# Mutating an antibody Fv against a Mesorhizobium EthD domain protein

The target is an EthD domain-containing protein from Mesorhizobium. Its site comprises a helical surface with an adjoining loop and strand.

Target sequence: MARLVALYKTPKDVVAFDRYYVSTHIPLAKAIPGLRKYEISDGGVHSPGGASGYHLVATLYFDSVADIQAALASPEGRATAADLGNFADGGVELMLFETREV

Starting Fv: VH: EVTLKESGPALVKPTQTLTLTCTFSGFSLSDSSSLLGWIRQPPGKALEWLANIFGKDDKEYNPSLKNRLTISKDTSKNQVVLTMTNMDPVDTATYYCARLFFVFLDVWGQGTMVTVSS VL: DIQMTQSPSSLSASVGDRVTITCLASEDVFQFFAWYQQKPGKAPKLLIYAANILESGVPSRFSGSGSGTDYTLTISSLQPEDFATYYCQQALAGPITFGGGTKVEIK

Structure prediction before any mutation:
């Protein structure tokens, strides 16, 4: 089991970000092959020390890191990545990893 | 262990078609997660990406060369083939095949030098 | 197409020096970015992917940093085996493009 996590930093216009993300980016990302589950943060992204600096956290679920590799390299994955320039003007941090239950 | 090896002619005449074969081992292109690309490097110059092929037979080409390039695979032979038409002396380069990790090239073949001259 | 401007084109440094190489993308590449090392007569070798993650087997003296359009490769203590040309690469959008390279010579 693996995760692709996207940490979106605070954009210049949060309302525009949210509208574009829901209307355009989510549909593109749902087409990515091998995607099992897709979650986004609901409401603010908080830190114990105050402002986190992030506006939205997305978690995309896959069976393995190898499946994430194939997904990102696919036409659908490349289209989703290229779309970041249309709304993520605050920046985004991407990370992926295998998981195990402890 | 993942390995890749390029093969093809060392010398091609102008206007001829170049056919290069990448023979690989240690992974399979028959699954949808496996990807291969071709890159060239003219002597003393920077790297130039040419084409990618995916396990599902999806393909991506450098737009500046798209009309001259064809990429295909033969999974029974563990081979990927690149064909480039209408060769010109400016196409003289070392040609590499490489495996993609995400969208990055993590394992490279040793390269094959192709000279285009009369 | 996303243009990759790499600087410097060449440099000379002594063993033990800290070396930095920069790469500027013409637009944000969102850390879809890699560094490669190429020694004379050899194929390129992936050093750093996703802007800051070391490929397996790469010595810890190599590090990558940056975001947006500005990316940096750092060699914290240059070793004799680090004599090579280094290339940056973006893989976000359009044709995959590489920087022009930085040749590192050891005095």

Binder residues carry H: or L: for the heavy or light chain, target residues have no prefix, and numbering is sequential along each chain. Initially, the heavy chain covers the region from Q69 to R78, and the light chain reaches from R78 to L94. Every structure and binding outcome here comes from computation rather than experiment. Each round mutates the template, the best design so far.

## Round 1: H:L35H, H:E60T and L:L92F

In the template, H:L35 rests on A73, H:E60 forms a salt bridge with R78, and L:L92 lies against A81 and A82. The combination of H:L35H, H:E60T and L:L92F appears detrimental to predicted binding. No reliable pose emerges. Losing the charge opposite R78 is one plausible cause.

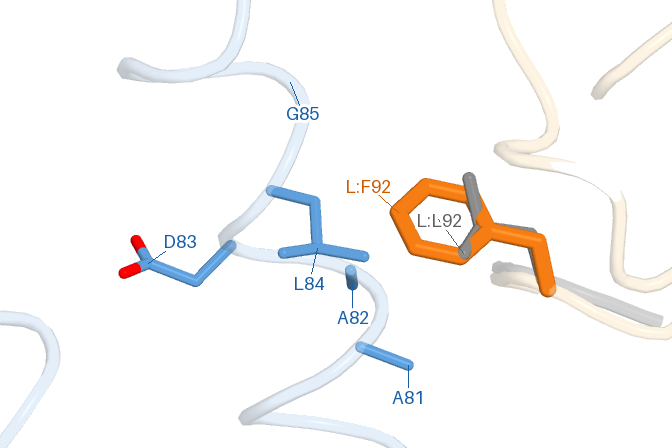
L:L92F on the template's pose near A81, A82 and G85, with the old side chain gray, the new one orange and target residues blue. The close-ups each come from a single predicted structure, whose polar contacts are dashed; the discussion ignores those that don't recur across predictions.

## Round 2: H:F54Y and L:L92D

H:F54Y adds a hydroxyl to a ring contacting A73 and S74, while L:L92D replaces the leucine on A81 and A82. What the pair does, basically, is reduce predicted binding. The variant's placement is uncertain, but two alanines would offer a buried carboxylate little compensation for lost water.

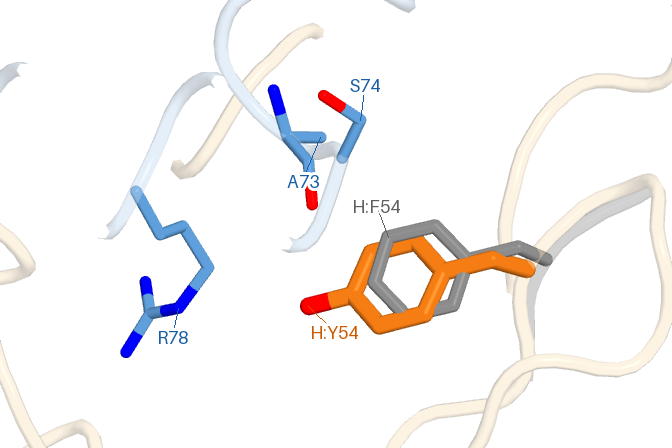
H:F54Y on the template's pose, beside A73, S74 and R78.

## Round 3: H:F102W and H:V103Q

H:F102W enlarges the ring seated against Q69, L72 and L96, and H:V103Q replaces a valine grazing L72, A73 and R78. Versus the template, this variant is predicted to be the weaker binder. Its contacts are unresolved, although the indole may be too large for the phenylalanine's space.

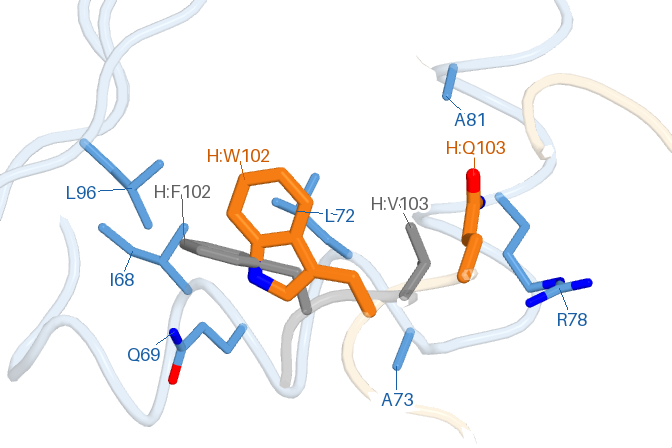
H:F102W and H:V103Q near Q69, L72, R78 and L96.

## Round 4: H:F54L and H:F102S

H:F54L removes the ring on A73 and S74, and H:F102S the ring on Q69, L72 and L96. In this binder, the pair reduces modelled binding. No dependable pose results. Serine would probably leave the two target leucines poorly covered, though either mutation could be responsible.

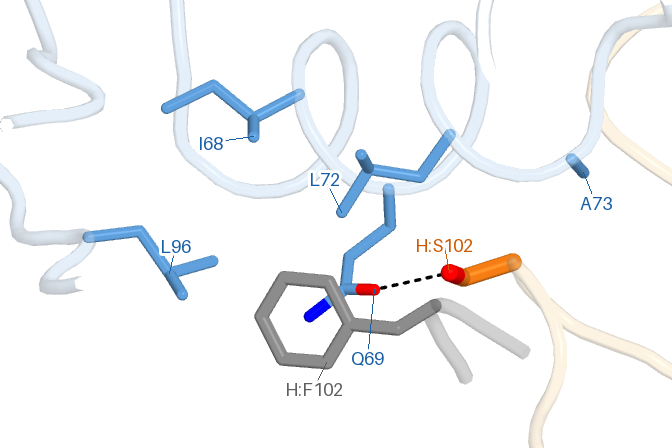
H:F102S near Q69, L72 and L96.

## Round 5: H:S32P and H:F54Y

H:S32P replaces a serine that brushes A70, and H:F54Y modifies the ring on A73 and S74. The variant is expected to bind the target better and becomes the template.

H:P32 still only brushes A70, while H:Y54 keeps the packing against A73 but not S74, so the contacts do not explain the gain. Proline may stiffen the first heavy-chain loop. Tyrosine is evidently acceptable here, which casts suspicion on L:L92D in round 2.

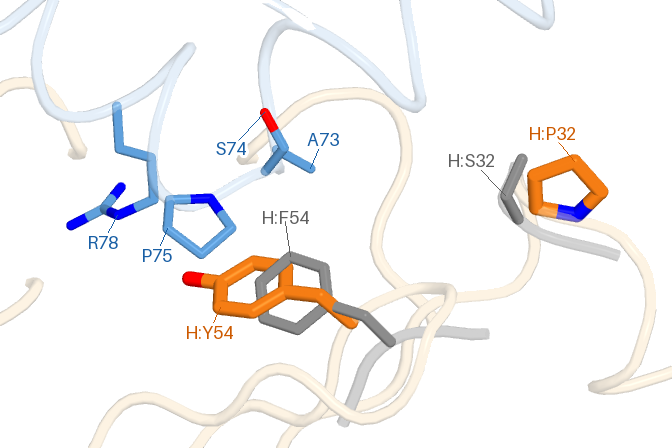
H:F54Y and H:S32P, with A73, S74, P75 and R78.

## Round 6: H:F101Y and H:F102W

H:F101Y and H:F102W alter neighbouring rings that both touch Q69, the second also reaching L72 and L96. The pair appears detrimental to computed binding. The variant cannot be placed reliably, and the tryptophan shared with round 3 again suggests crowding.

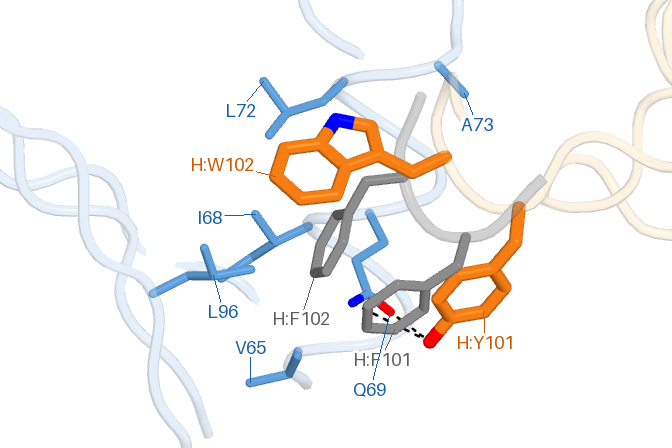
H:F102W and H:F101Y near V65, Q69, L72 and L96.

## Round 7: H:Y54K, H:F101Y and L:L92I

H:Y54K, H:F101Y and L:L92I change the side chains lying on A73, on Q69, and on A81 and A82, respectively. What they do together is sharply reduce predicted binding. No trustworthy contacts are available, but lysine gives up aromatic packing and may be repelled by nearby R78.

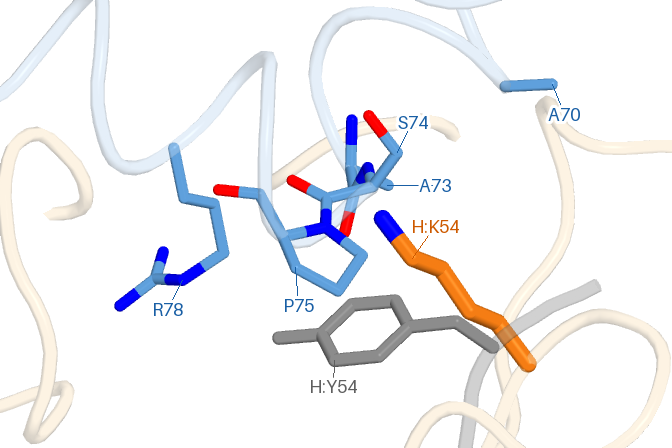
H:Y54K on the template's pose, near A73, P75 and R78.

## Round 8: H:F102W and H:V103Q

H:F102W and H:V103Q return on the newer template, replacing the ring on Q69, L72 and L96 and the valine skimming L72, A73 and R78. Versus this template, the variant is predicted to be much the weaker binder. Its pose is again unsettled, and the round 5 mutations seem to offer no relief from the suspected crowding.

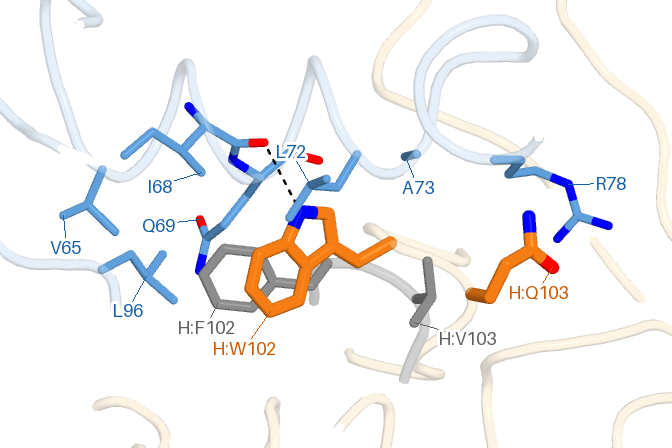
H:F102W and H:V103Q among Q69, L72, A73, R78 and L96.

## Round 9: H:Y54W and H:E60R

H:Y54W enlarges the ring on A73, and H:E60R reverses the charge that pairs with R78. In this binder, the two greatly reduce modelled binding. No convincing arrangement is found. Repulsion between the arginines is a likely reason, with tryptophan's bulk possibly contributing.

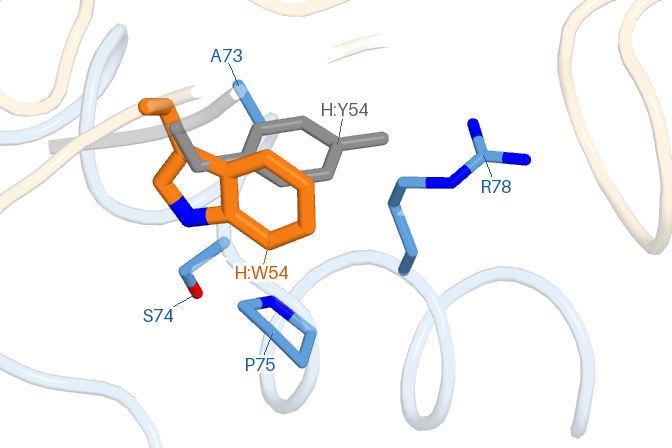
H:Y54W on the template's pose, beside A73, S74, P75 and R78.

## Round 10: L:Q31W and L:L92F

L:Q31W replaces a glutamine hydrogen-bonded to the backbone of L94, and L:L92F the leucine on A81 and A82. The variant is expected to bind the target far worse. Its geometry is uncertain. Tryptophan probably cannot reproduce the amide's bond to the strand, and phenylalanine, also present in round 1, may fit poorly against the helix.

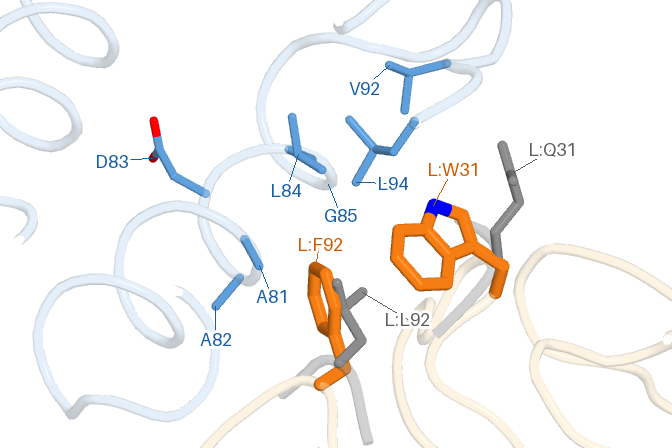
L:L92F and L:Q31W near A81, A82, V92 and L94.

## Round 11: H:Y54I and L:F30M

H:Y54I removes the ring on A73, while L:F30M removes one spanning L84, G85, A88 and V92. The pair appears highly detrimental to predicted binding and yields no reliable pose. Small glycine and alanine residues let a flat ring approach closely, so flexible methionine may cover this patch less well.

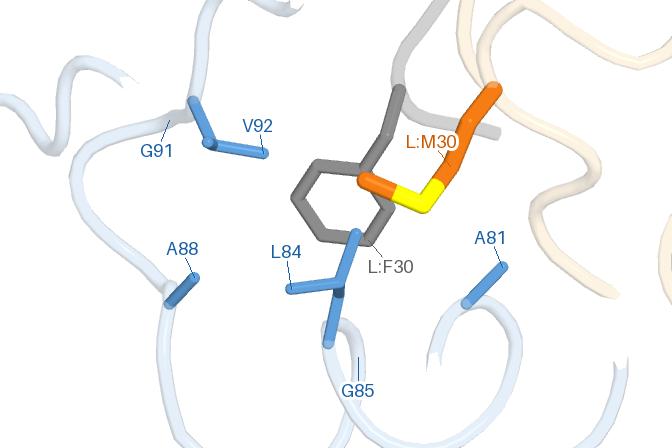
L:F30M near L84, G85, A88 and V92.

## Round 12: H:Y54F and H:F102W

H:Y54F restores the original ring on A73, and H:F102W replaces the one against Q69, L72 and L96. What this combination does is reduce computed binding. The new contacts are undetermined. Tryptophan at H:102 has now lost ground with three different partners, which implicates it without isolating it.

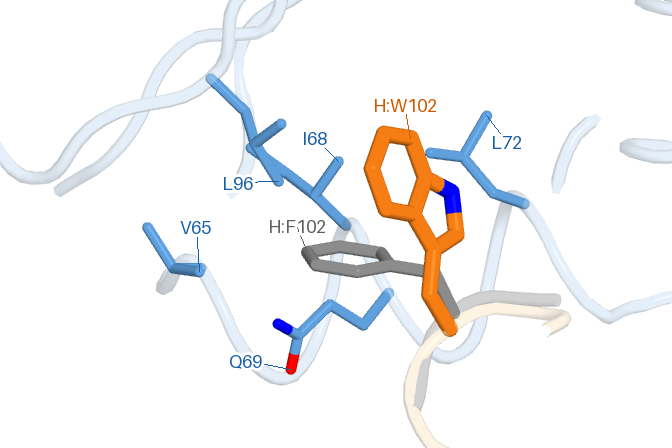
H:F102W near I68, Q69, L72 and L96.

## Round 13: H:L35A, H:V103Q and L:D28L

H:L35A shortens the leucine on A73, H:V103Q replaces the valine grazing L72, A73 and R78, and L:D28L changes an aspartate with no persistent target contact. Versus the template, this variant is predicted to be much the stronger binder, and all three mutations are carried forward.

H:A35 makes no lasting contact, H:Q103 lightly touches R78, and L:L28 packs against D89. Elsewhere, H:S33 gains packing on Q69, H:D58 forms a salt bridge with R78, and L:F30 extends to G91. The backbone hydrogen bond from L:A91 to R78 disappears, as does the packing of L:A93 on A82.

Removing the aspartate may relieve repulsion from D89, while the smaller H:A35 may let the heavy chain settle differently against the helices. No single mutation can be credited. Glutamine at H:103 is acceptable in this setting, further implicating H:F102W in rounds 3 and 8.

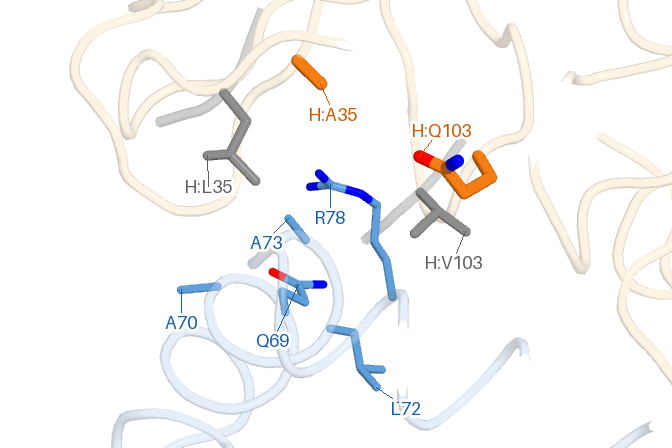
H:V103Q and H:L35A near L72, A73 and R78.

## Round 14: H:S33D and L:L28F

H:S33D replaces the serine against Q69 and A70, and L:L28F the leucine on D89. In this binder, the pair greatly reduces predicted binding. No dependable pose remains. Aspartate may bury a charge against the helix, or the rigid ring may fit badly beside the target loop.

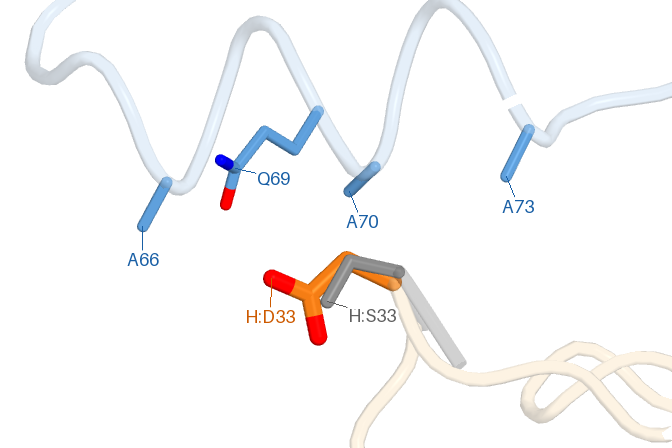
H:S33D on the template's pose, near A66, Q69, A70 and A73.

## Round 15: H:Y54L and L:L28Y

H:Y54L replaces the tyrosine, which now lies against R78, and L:L28Y the leucine on D89. The variant is expected to bind the target far worse.

The pose shifts, leaving H:L54 only grazing Q69, A70 and A73, and L:Y28 resting on G85. H:S33 loses its packing on Q69 and A70, and H:D58 its packing on P75. Either the missing ring beside R78 or the added bulk at L:28 could displace the heavy chain.

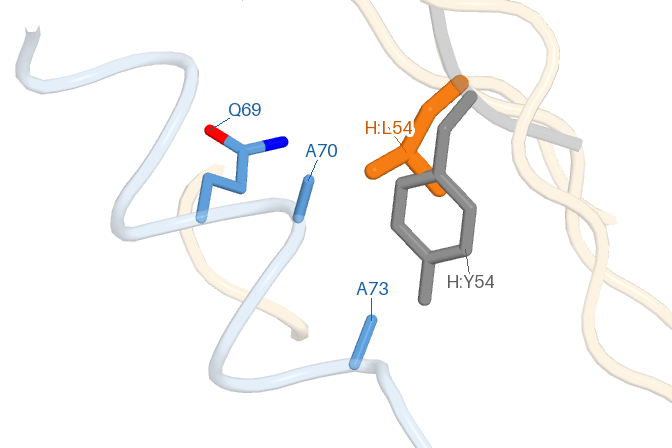
H:Y54L near Q69, A70 and A73, with the template laid onto the variant's pose.

## The design with H:S32P, H:L35A, H:F54Y, H:V103Q and L:D28L

The round 13 design is the best overall. Its interface is modelled with confidence, and its predicted binding is far better than that of the starting Fv.

Final Fv: VH: EVTLKESGPALVKPTQTLTLTCTFSGFSLSDPSSALGWIRQPPGKALEWLANIYGKDDKEYNPSLKNRLTISKDTSKNQVVLTMTNMDPVDTATYYCARLFFQFLDVWGQGTMVTVSS VL: DIQMTQSPSSLSASVGDRVTITCLASELVFQFFAWYQQKPGKAPKLLIYAANILESGVPSRFSGSGSGTDYTLTISSLQPEDFATYYCQQALAGPITFGGGTKVEIK

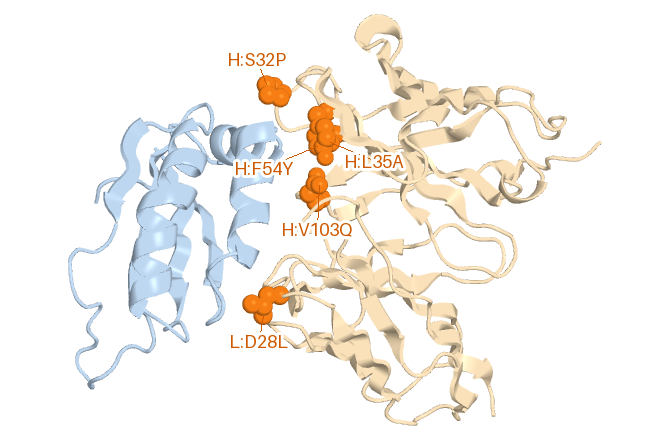
The whole final complex, with the target pale blue, the binder pale orange and side chains that differ from the start as orange spheres.

Because every round combines mutations, preferences at single positions are inferences. In the heavy chain, the predictions favor acidic H:D58 and H:E60 with aromatic H:Y54 around R78, phenylalanine at H:102 against Q69 and L72, and a small, neutral H:S33 against Q69 and A70. H:P32, H:A35 and H:Q103 accompany the gains with little direct contact.

In the light chain, they favor L:F30 and L:F32 over the largely nonpolar surface around L84, the amide of L:Q31 at the backbone of L94, and leucines at L:28 and L:92 against D89 and A82, respectively.

They disfavor combinations that bring positive charge near R78, put aspartate at H:33 or L:92, remove the rings at H:54, H:102 or L:30, or introduce larger aromatics at H:54, H:102, L:28, L:31 or L:92.